# Mutating a minibinder against a YetF C-terminal domain-containing protein

The target is a YetF C-terminal domain-containing protein from Geosporobacter subterraneus.

Target sequence: MATEIIIAGHVLYENLKRRNITAKWLIDNLKMMNIKDIREINYASIDEKLQIYIDPYEDHFHKEDTITEEQSSDKN

Starting minibinder sequence: SALIAALKKAIDDNKDDPDAMIEALIAEVEKNGFSAESEIEFEGDSVSIEQAIGGLAAAVDWDNEDIKDKYLKSFLDSMSDFVNNQ

Folding the sequences together gives this model.
């Protein structure tokens, strides 16, 4: 299950603590992704395998992953 | 004010450890009777003090002088405004 870690360029430190993830670890991973300012990130989440998903403002579009049309979040 | 000086000291003392910096800053805010969940204007957004602290800690660890100075000034100014409006 994915946990939100960055929203609108702001780190959600309480969520990092809930996952036992250090801020240092997160920042180091962002540096390795060549991100120079956290304000470049519209949304980021991390899954149970510590894979980071980053949604920049321009590319949160659903081009490759079409699961948004297949989501069953509607009422059954 | 005494809180602003304590915040600046906590930043300087922990600039090599973003987790310690975040914890120290939150502790100073709450020691002074404020909630880290309180909202402030930071970098053009209305965010919680905790969120601003997280962004500041990241900016300091990136150690880019332009971004670091911008975030530091914005944070201290926003906290000063917050305290003065109590």
């Amino acid at each position: 299950m994915a946990t939100e870690i960055i929203i609108a360029g702001h780190v959600l430190y309480e969520n990092l603590k809930r996952r036992n993830i250090t801020a240092k670890w997160l920042i180091d991973n962002l540096k390795m992704m060549n991100i120079k300012d956290i304000r470049e990130i519209n949304y980021a989440s991390i899954d149970e395998k510590l894979q980071i998903y980053i949604d920049p403002y321009e590319d949160h579009f659903h081009k490759e992953d079409t699961i948004t049309e297949e989501q069953s979040s509607d009422k059954n | 004010s005494a809180l602003i000086a304590a915040l600046k000291k906590a930043i300087d003392d922990n600039k090599d450890d973003p987790d310690a910096m975040i914890e120290a800053l939150i502790a100073e805010v709450e020691k002074n009777g404020f909630s880290a969940e309180s909202e402030i204007e930071f970098e053009g957004d209305s965010v919680s003090i905790e969120q601003a602290i997280g962004g500041l800690a990241a900016a300091v660890d990136w150690d880019n002088e332009d971004i670091k100075d911008k975030y530091l000034k914005s944070f201290l100014d926003s906290m000063s405004d917050f305290v003065n409006n109590q």

All structures and binding effects here are computed estimates that only experiments could confirm.

## Trial 1: D61Y

Binder Asp61, in helix 3, forms salt bridges with target Lys24 and Lys31, touches Ile27 and sits near the like-charged Asp28. With tyrosine here, predicted affinity is about unchanged, so the starting design remains the current lead. Tyr61 packs against target Lys24, Ile27 and Asp28 and hydrogen-bonds to Lys24 and Asp28, perhaps offsetting the lost salt bridges.

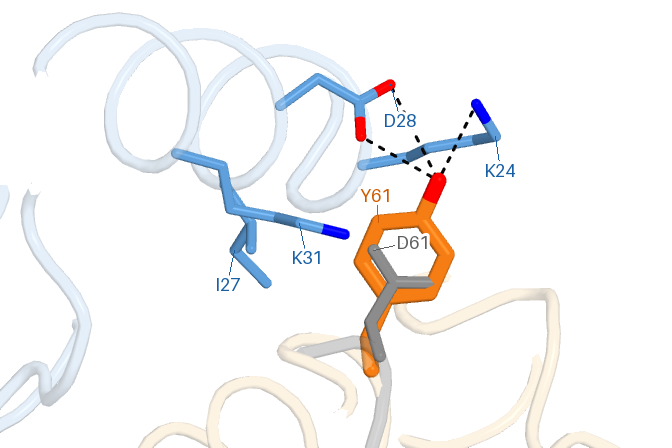
D61Y near target Lys24, Ile27, Asp28 and Lys31, with the old side chain gray, the new one orange and target residues blue. These views use one predicted model apiece and draw its polar contacts as dashes; the text counts only contacts that most of the models share.

## Trial 2: D45L

In the binder's strand 2, Asp45 hydrogen-bonds to target His10. Leucine is predicted to weaken binding and is not kept. It rests against His10 but cannot accept a hydrogen bond, which suggests that this spot favors a polar partner.

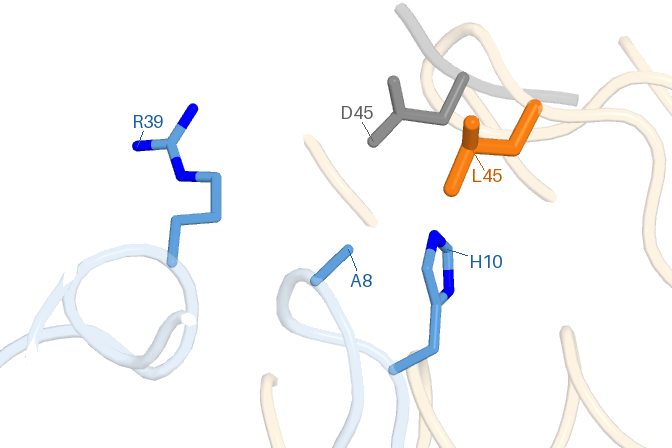
D45L beside target Ala8, His10 and Arg39.

## Trial 3: I22G

Ile22, in binder helix 2, packs against target Tyr13. With glycine, the modelled interaction gets much weaker, and the mutation is dropped. No reliable bound arrangement emerges. Removing the side chain probably uncovers the tyrosine ring and may also loosen the helix.

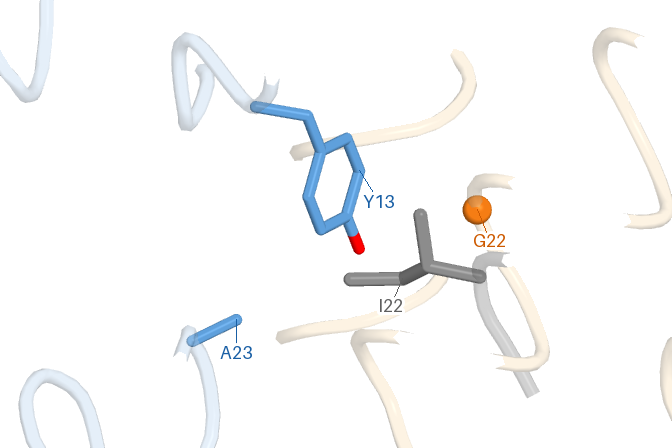
I22G with target Tyr13 and Ala23.

## Trial 4: Q51L

Binder Gln51 lies against target Leu12 from helix 3. Predicted affinity falls sharply with leucine, and the current lead stands. The variant cannot be placed on the target with confidence. Pairing two leucines looks reasonable, and the contacts do not explain the loss.

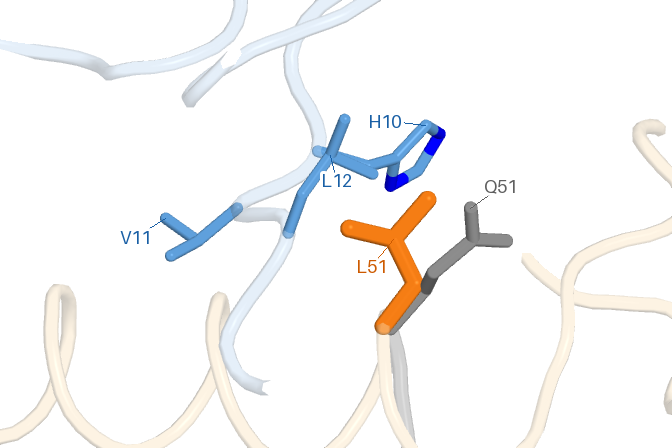
Q51L, laid onto the earlier design's pose, near target His10, Val11 and Leu12.

## Trial 5: I22V/D61W

Binder Ile22 touches target Tyr13, while binder Asp61 pairs with target Lys24 and Lys31. Together, the mutations weaken the modelled interaction, and neither is kept. Val22 still reaches Tyr13. Trp61 gives up the salt bridges, packs on target Lys24 and Ile27, and hydrogen-bonds to Asp28. The cost could come from the smaller valine, the bulky tryptophan or both.

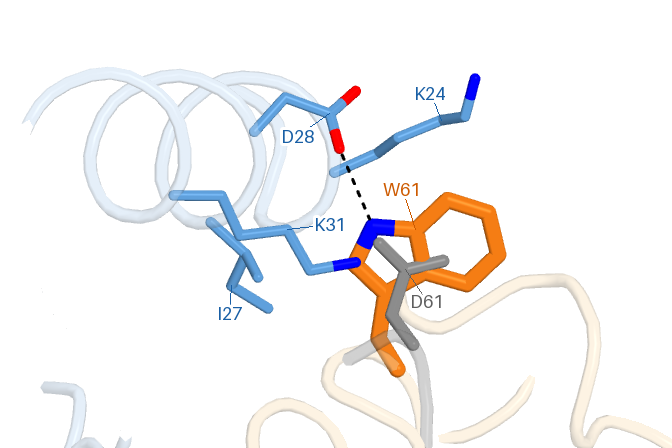
D61W among target Lys24, Ile27, Asp28 and Lys31.

## Trial 6: E23W

From binder helix 2, Glu23 packs against and hydrogen-bonds to target Tyr13, and forms a salt bridge with Lys17. Tryptophan is predicted to weaken binding greatly and is set aside. The model finds no convincing complex, possibly because a large neutral ring cannot reproduce the carboxylate's polar interactions.

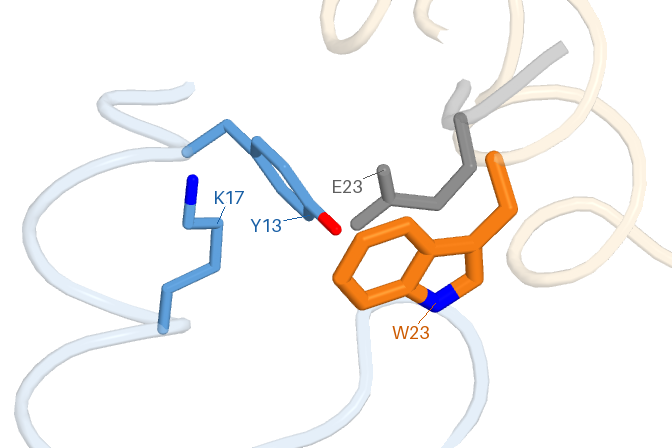
E23W next to target Tyr13 and Lys17.

## Trial 7: D19T

Asp19, in binder helix 2, touches target Thr22 and Ala23 and hydrogen-bonds to the backbone of Ala23 and Lys24, where a target helix begins. Threonine brings a steep fall in predicted affinity and is discarded. The binding geometry becomes uncertain. A branched side chain may fit poorly so close to the target's backbone.

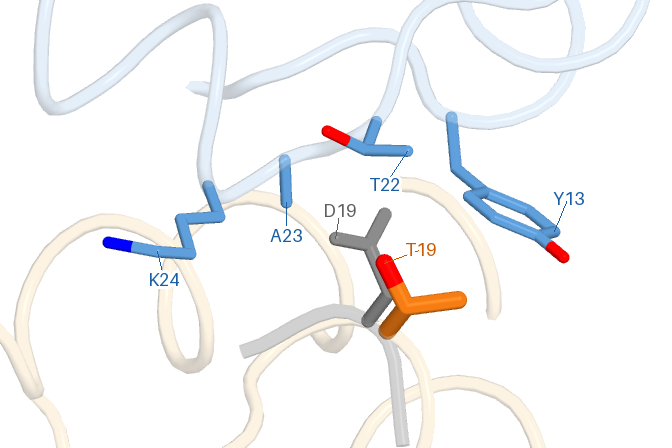
D19T with target Tyr13, Thr22, Ala23 and Lys24.

## Trial 8: Q51E

Glutamate replaces binder Gln51, which touches target Leu12. Predicted affinity holds about level, leaving the current lead in place. Glu51 only grazes target Val11 and Leu12. Given the leucine result, polarity or shape may matter more here than close packing.

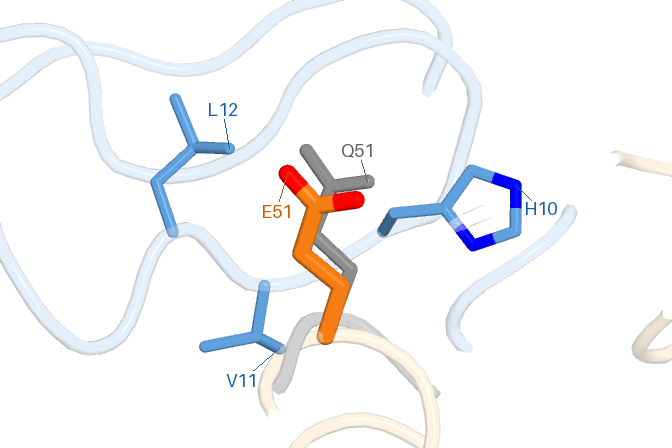
Q51E near target His10, Val11 and Leu12.

## Trial 9: A58F/W62L

Both positions lie in binder helix 3. Ala58 touches only target Ile27, while Trp62 packs on Leu30, Lys31, Ile35, Lys36 and Ile38 and hydrogen-bonds to the Ile35 backbone. The modelled interaction gets stronger, and this double mutant becomes the current lead.

Phe58 reaches across a hydrophobic patch of target Val11, Ala23, Leu26, Ile27, Leu30 and Ile38, while Leu62 touches Ile27 and Lys36. The new ring plausibly buries this patch better, with leucine leaving it room, but this trial cannot separate the two effects.

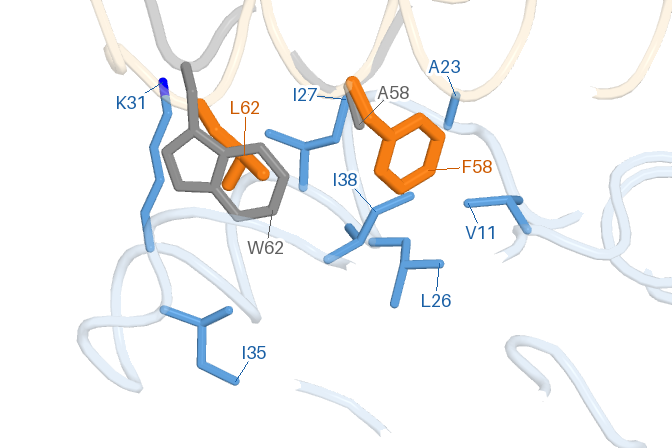
A58F/W62L with target Val11, Ala23, Leu26, Ile27, Lys31, Ile35 and Ile38.

## Trial 10: D19N

Binder Asp19, hydrogen-bonded to the backbone of target Ala23 and Lys24, becomes its neutral amide counterpart. Predicted affinity drops a long way, so aspartate stays. Asn19 keeps the packing and the Ala23 bond but loses the Lys24 bond, and binder Glu23 loses its salt bridge to target Lys17. The amide's hydrogen-donating end may sit badly against the backbone NH groups that open a helix.

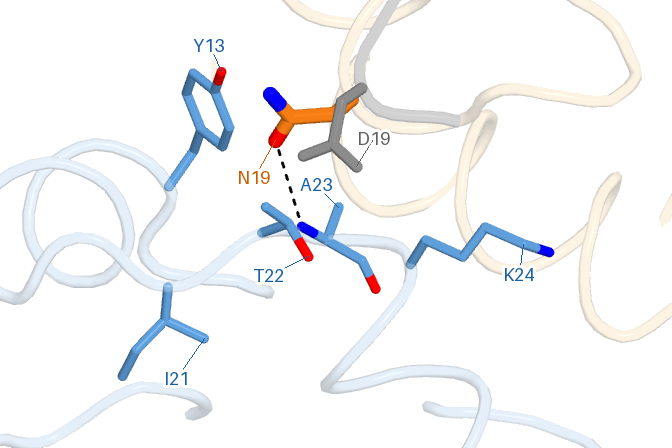
D19N beside target Tyr13, Ile21, Thr22, Ala23 and Lys24.

## Trial 11: G54A

Gly54, in binder helix 3, makes no lasting contact with the target. Alanine is predicted to strengthen binding and joins the current lead. Its methyl group meets target Val11, and binder Glu50 now packs on target Tyr13. The methyl probably fills a small gap, and alanine also favors a helix more than glycine does.

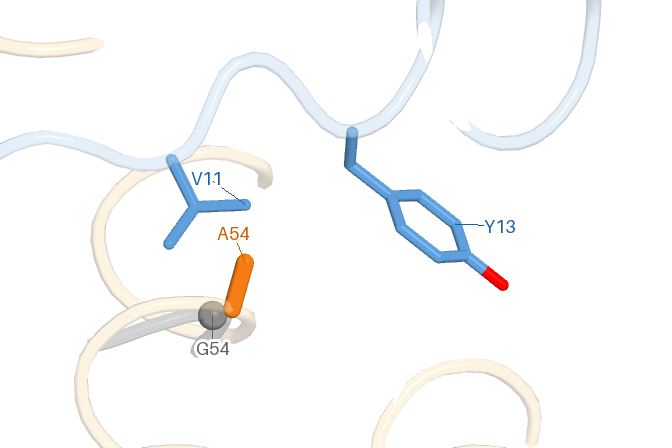
G54A near target Val11 and Tyr13.

## Trial 12: D19S

Serine takes the place of binder Asp19 against target Thr22, Ala23 and Lys24. The modelled interaction is about as strong as before, and the current lead keeps aspartate. Ser19 retains only the Ala23 backbone bond, while binder Tyr71 regains a hydrogen bond to target Asp37. Neither the charge nor the Lys24 bond therefore seems essential, and a small, unbranched acceptor may be enough.

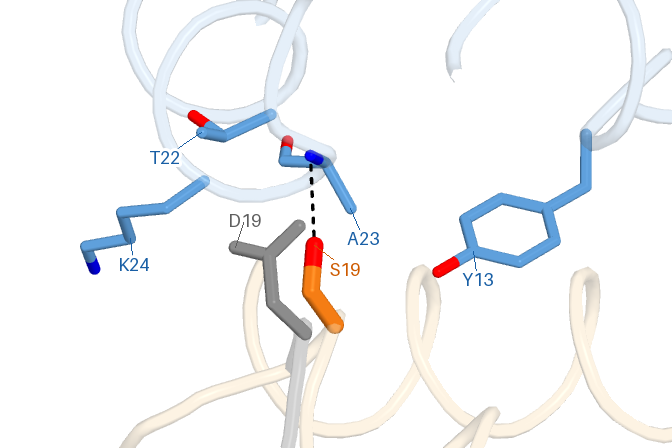
D19S with target Tyr13, Thr22, Ala23 and Lys24.

## Trial 13: P18I/E50P

Pro18, in binder helix 2, packs on target Ala23, Lys24 and Ile27. Glu50, in binder helix 3, touches target Tyr13 and the like-charged Glu14. Predicted affinity falls heavily with the pair, and both are left behind. Ile18 no longer reaches Ile27, and Pro50 touches only Tyr13. Lost packing or a backbone distorted by the new proline could be responsible, but neither mutation can be singled out.

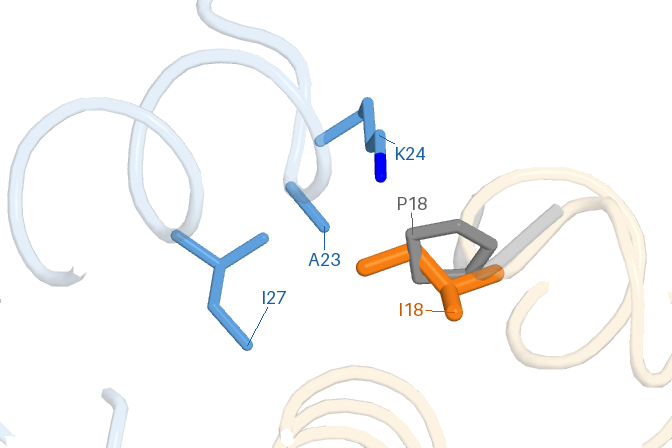
P18I against target Ala23, Lys24 and Ile27.

## Trial 14: E50D

This mutation shortens binder Glu50, which packs on target Tyr13 and Glu14. There is no clear change in predicted affinity, and the current lead is retained. Asp50 loses that packing while its negative charge stays near Glu14, suggesting that the packing contributes little.

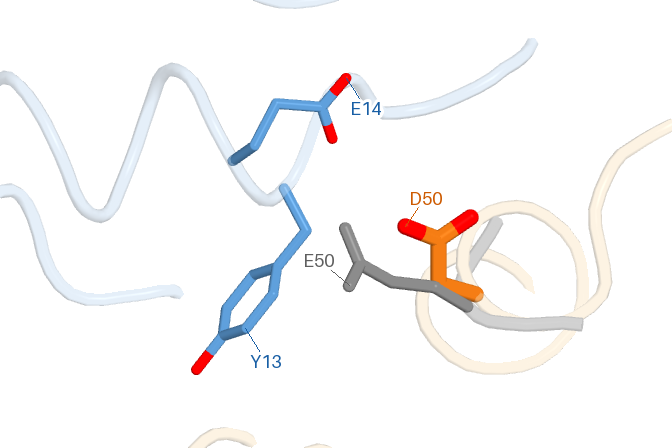
E50D beside target Tyr13 and Glu14.

## Trial 15: F58M

Binder Phe58 covers the target's hydrophobic patch around Leu26, Ile27 and Leu30. Methionine makes the modelled interaction far weaker and is not adopted. Met58 still touches target Val11, Leu26 and Ile27 but misses Ala23, Leu30 and Ile38. A slim, flexible chain apparently cannot fill the space as a broad ring does.

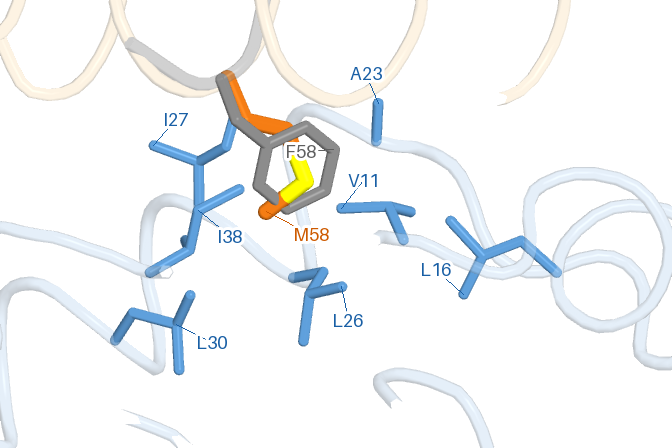
F58M among target Val11, Leu16, Ala23, Leu26, Ile27, Leu30 and Ile38.

## Trial 16: D19P

Proline replaces binder Asp19, the partner of the target's Ala23 and Lys24 backbone. The mutation is predicted to weaken binding severely, so the current lead is unchanged. No dependable bound structure results. Proline's side chain cannot accept a hydrogen bond, which likely leaves the start of the target helix unsatisfied.

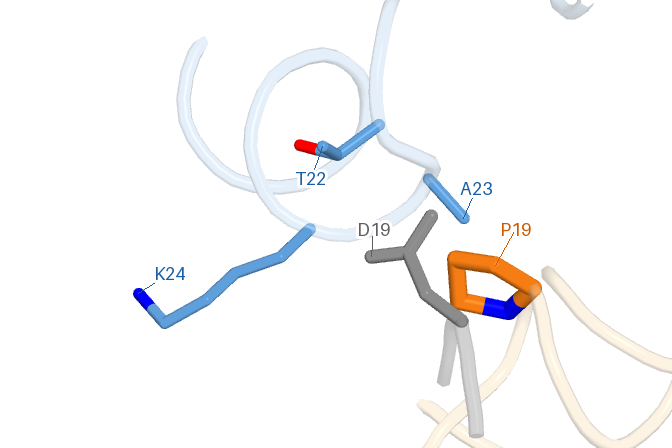
D19P near target Thr22, Ala23 and Lys24.

## Trial 17: N64D

Asn64, in the binder loop after helix 3, only brushes target Lys36. With aspartate, predicted affinity rises, and the variant becomes the current lead. Asp64 still hardly touches Lys36, but binder Ile67 now packs on that lysine and binder Tyr71 hydrogen-bonds to target Asp37. Longer-range attraction to the lysine may help settle neighboring helix 4, though no salt bridge appears.

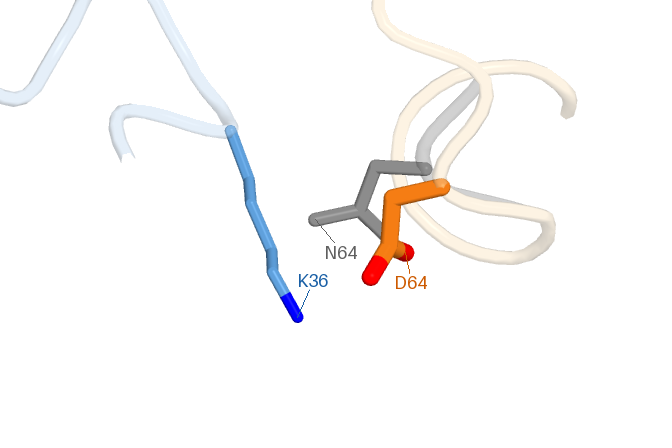
N64D next to target Lys36.

## Trial 18: F58A

Binder Phe58, spread across the target's hydrophobic patch, reverts to alanine while Leu62 stays. The modelled interaction gets much weaker, and phenylalanine is retained. Ala58 touches only target Ile27, and new polar contacts from binder Glu50 to target Lys17 and binder Gln51 to target Glu14 do not appear to compensate. This isolates the ring's importance in the current lead, without showing what W62L does alone.

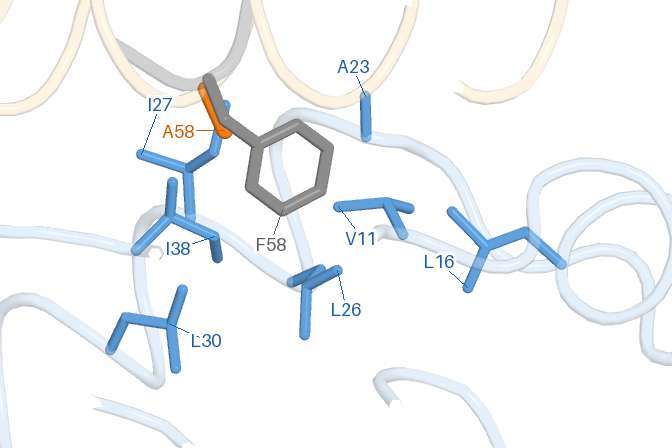
F58A with target Val11, Leu16, Ala23, Leu26, Ile27, Leu30 and Ile38.

## The final design

The best design overall comes from trial 17 and carries G54A/A58F/W62L/N64D. Its predicted binding is far stronger than the starting design's, and its interface is modelled with confidence.

Final minibinder sequence: SALIAALKKAIDDNKDDPDAMIEALIAEVEKNGFSAESEIEFEGDSVSIEQAIAGLAFAVDLDDEDIKDKYLKSFLDSMSDFVNNQ

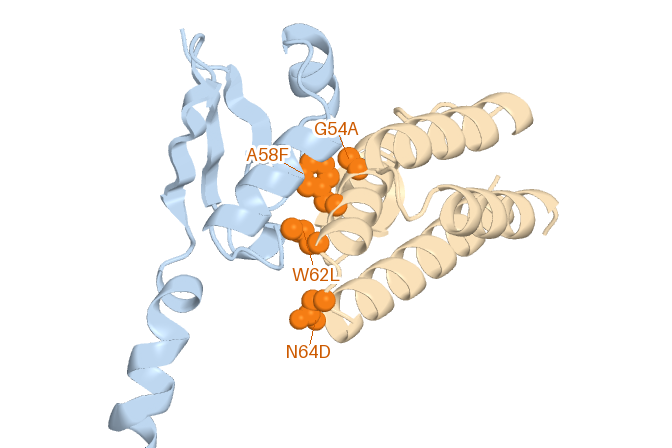
The final complex, with the target pale blue, the binder pale orange and side chains that differ from the start as orange spheres.

## What this target wants from a binder

The predictions favor a broad aromatic side chain at binder position 58, covering target Val11, Ala23, Leu26, Ile27, Leu30 and Ile38. Phenylalanine, with Leu62 alongside, fares far better than methionine or alanine. Nearby, alanine is preferred to glycine at binder position 54, against target Val11.

In binder helix 2, they favor a small, unbranched hydrogen-bond acceptor at position 19, facing the target backbone at Ala23. Aspartate and serine serve, whereas threonine, asparagine and proline are best avoided. Target Tyr13 appears to want both hydrophobic cover from binder Ile22 and a polar partner in binder Glu23, with glycine at 22 or tryptophan at 23 very costly.

Around the edges, the predictions favor aspartate at binder position 45, by target His10, and at 64, near target Lys36. Binder position 50 tolerates either acid, 51 glutamine or glutamate, and 61 aspartate or tyrosine. Swapping the polar residue at 45 or 51 for leucine lowers predicted affinity, so added hydrophobic bulk seems best reserved for the target's hydrophobic patch.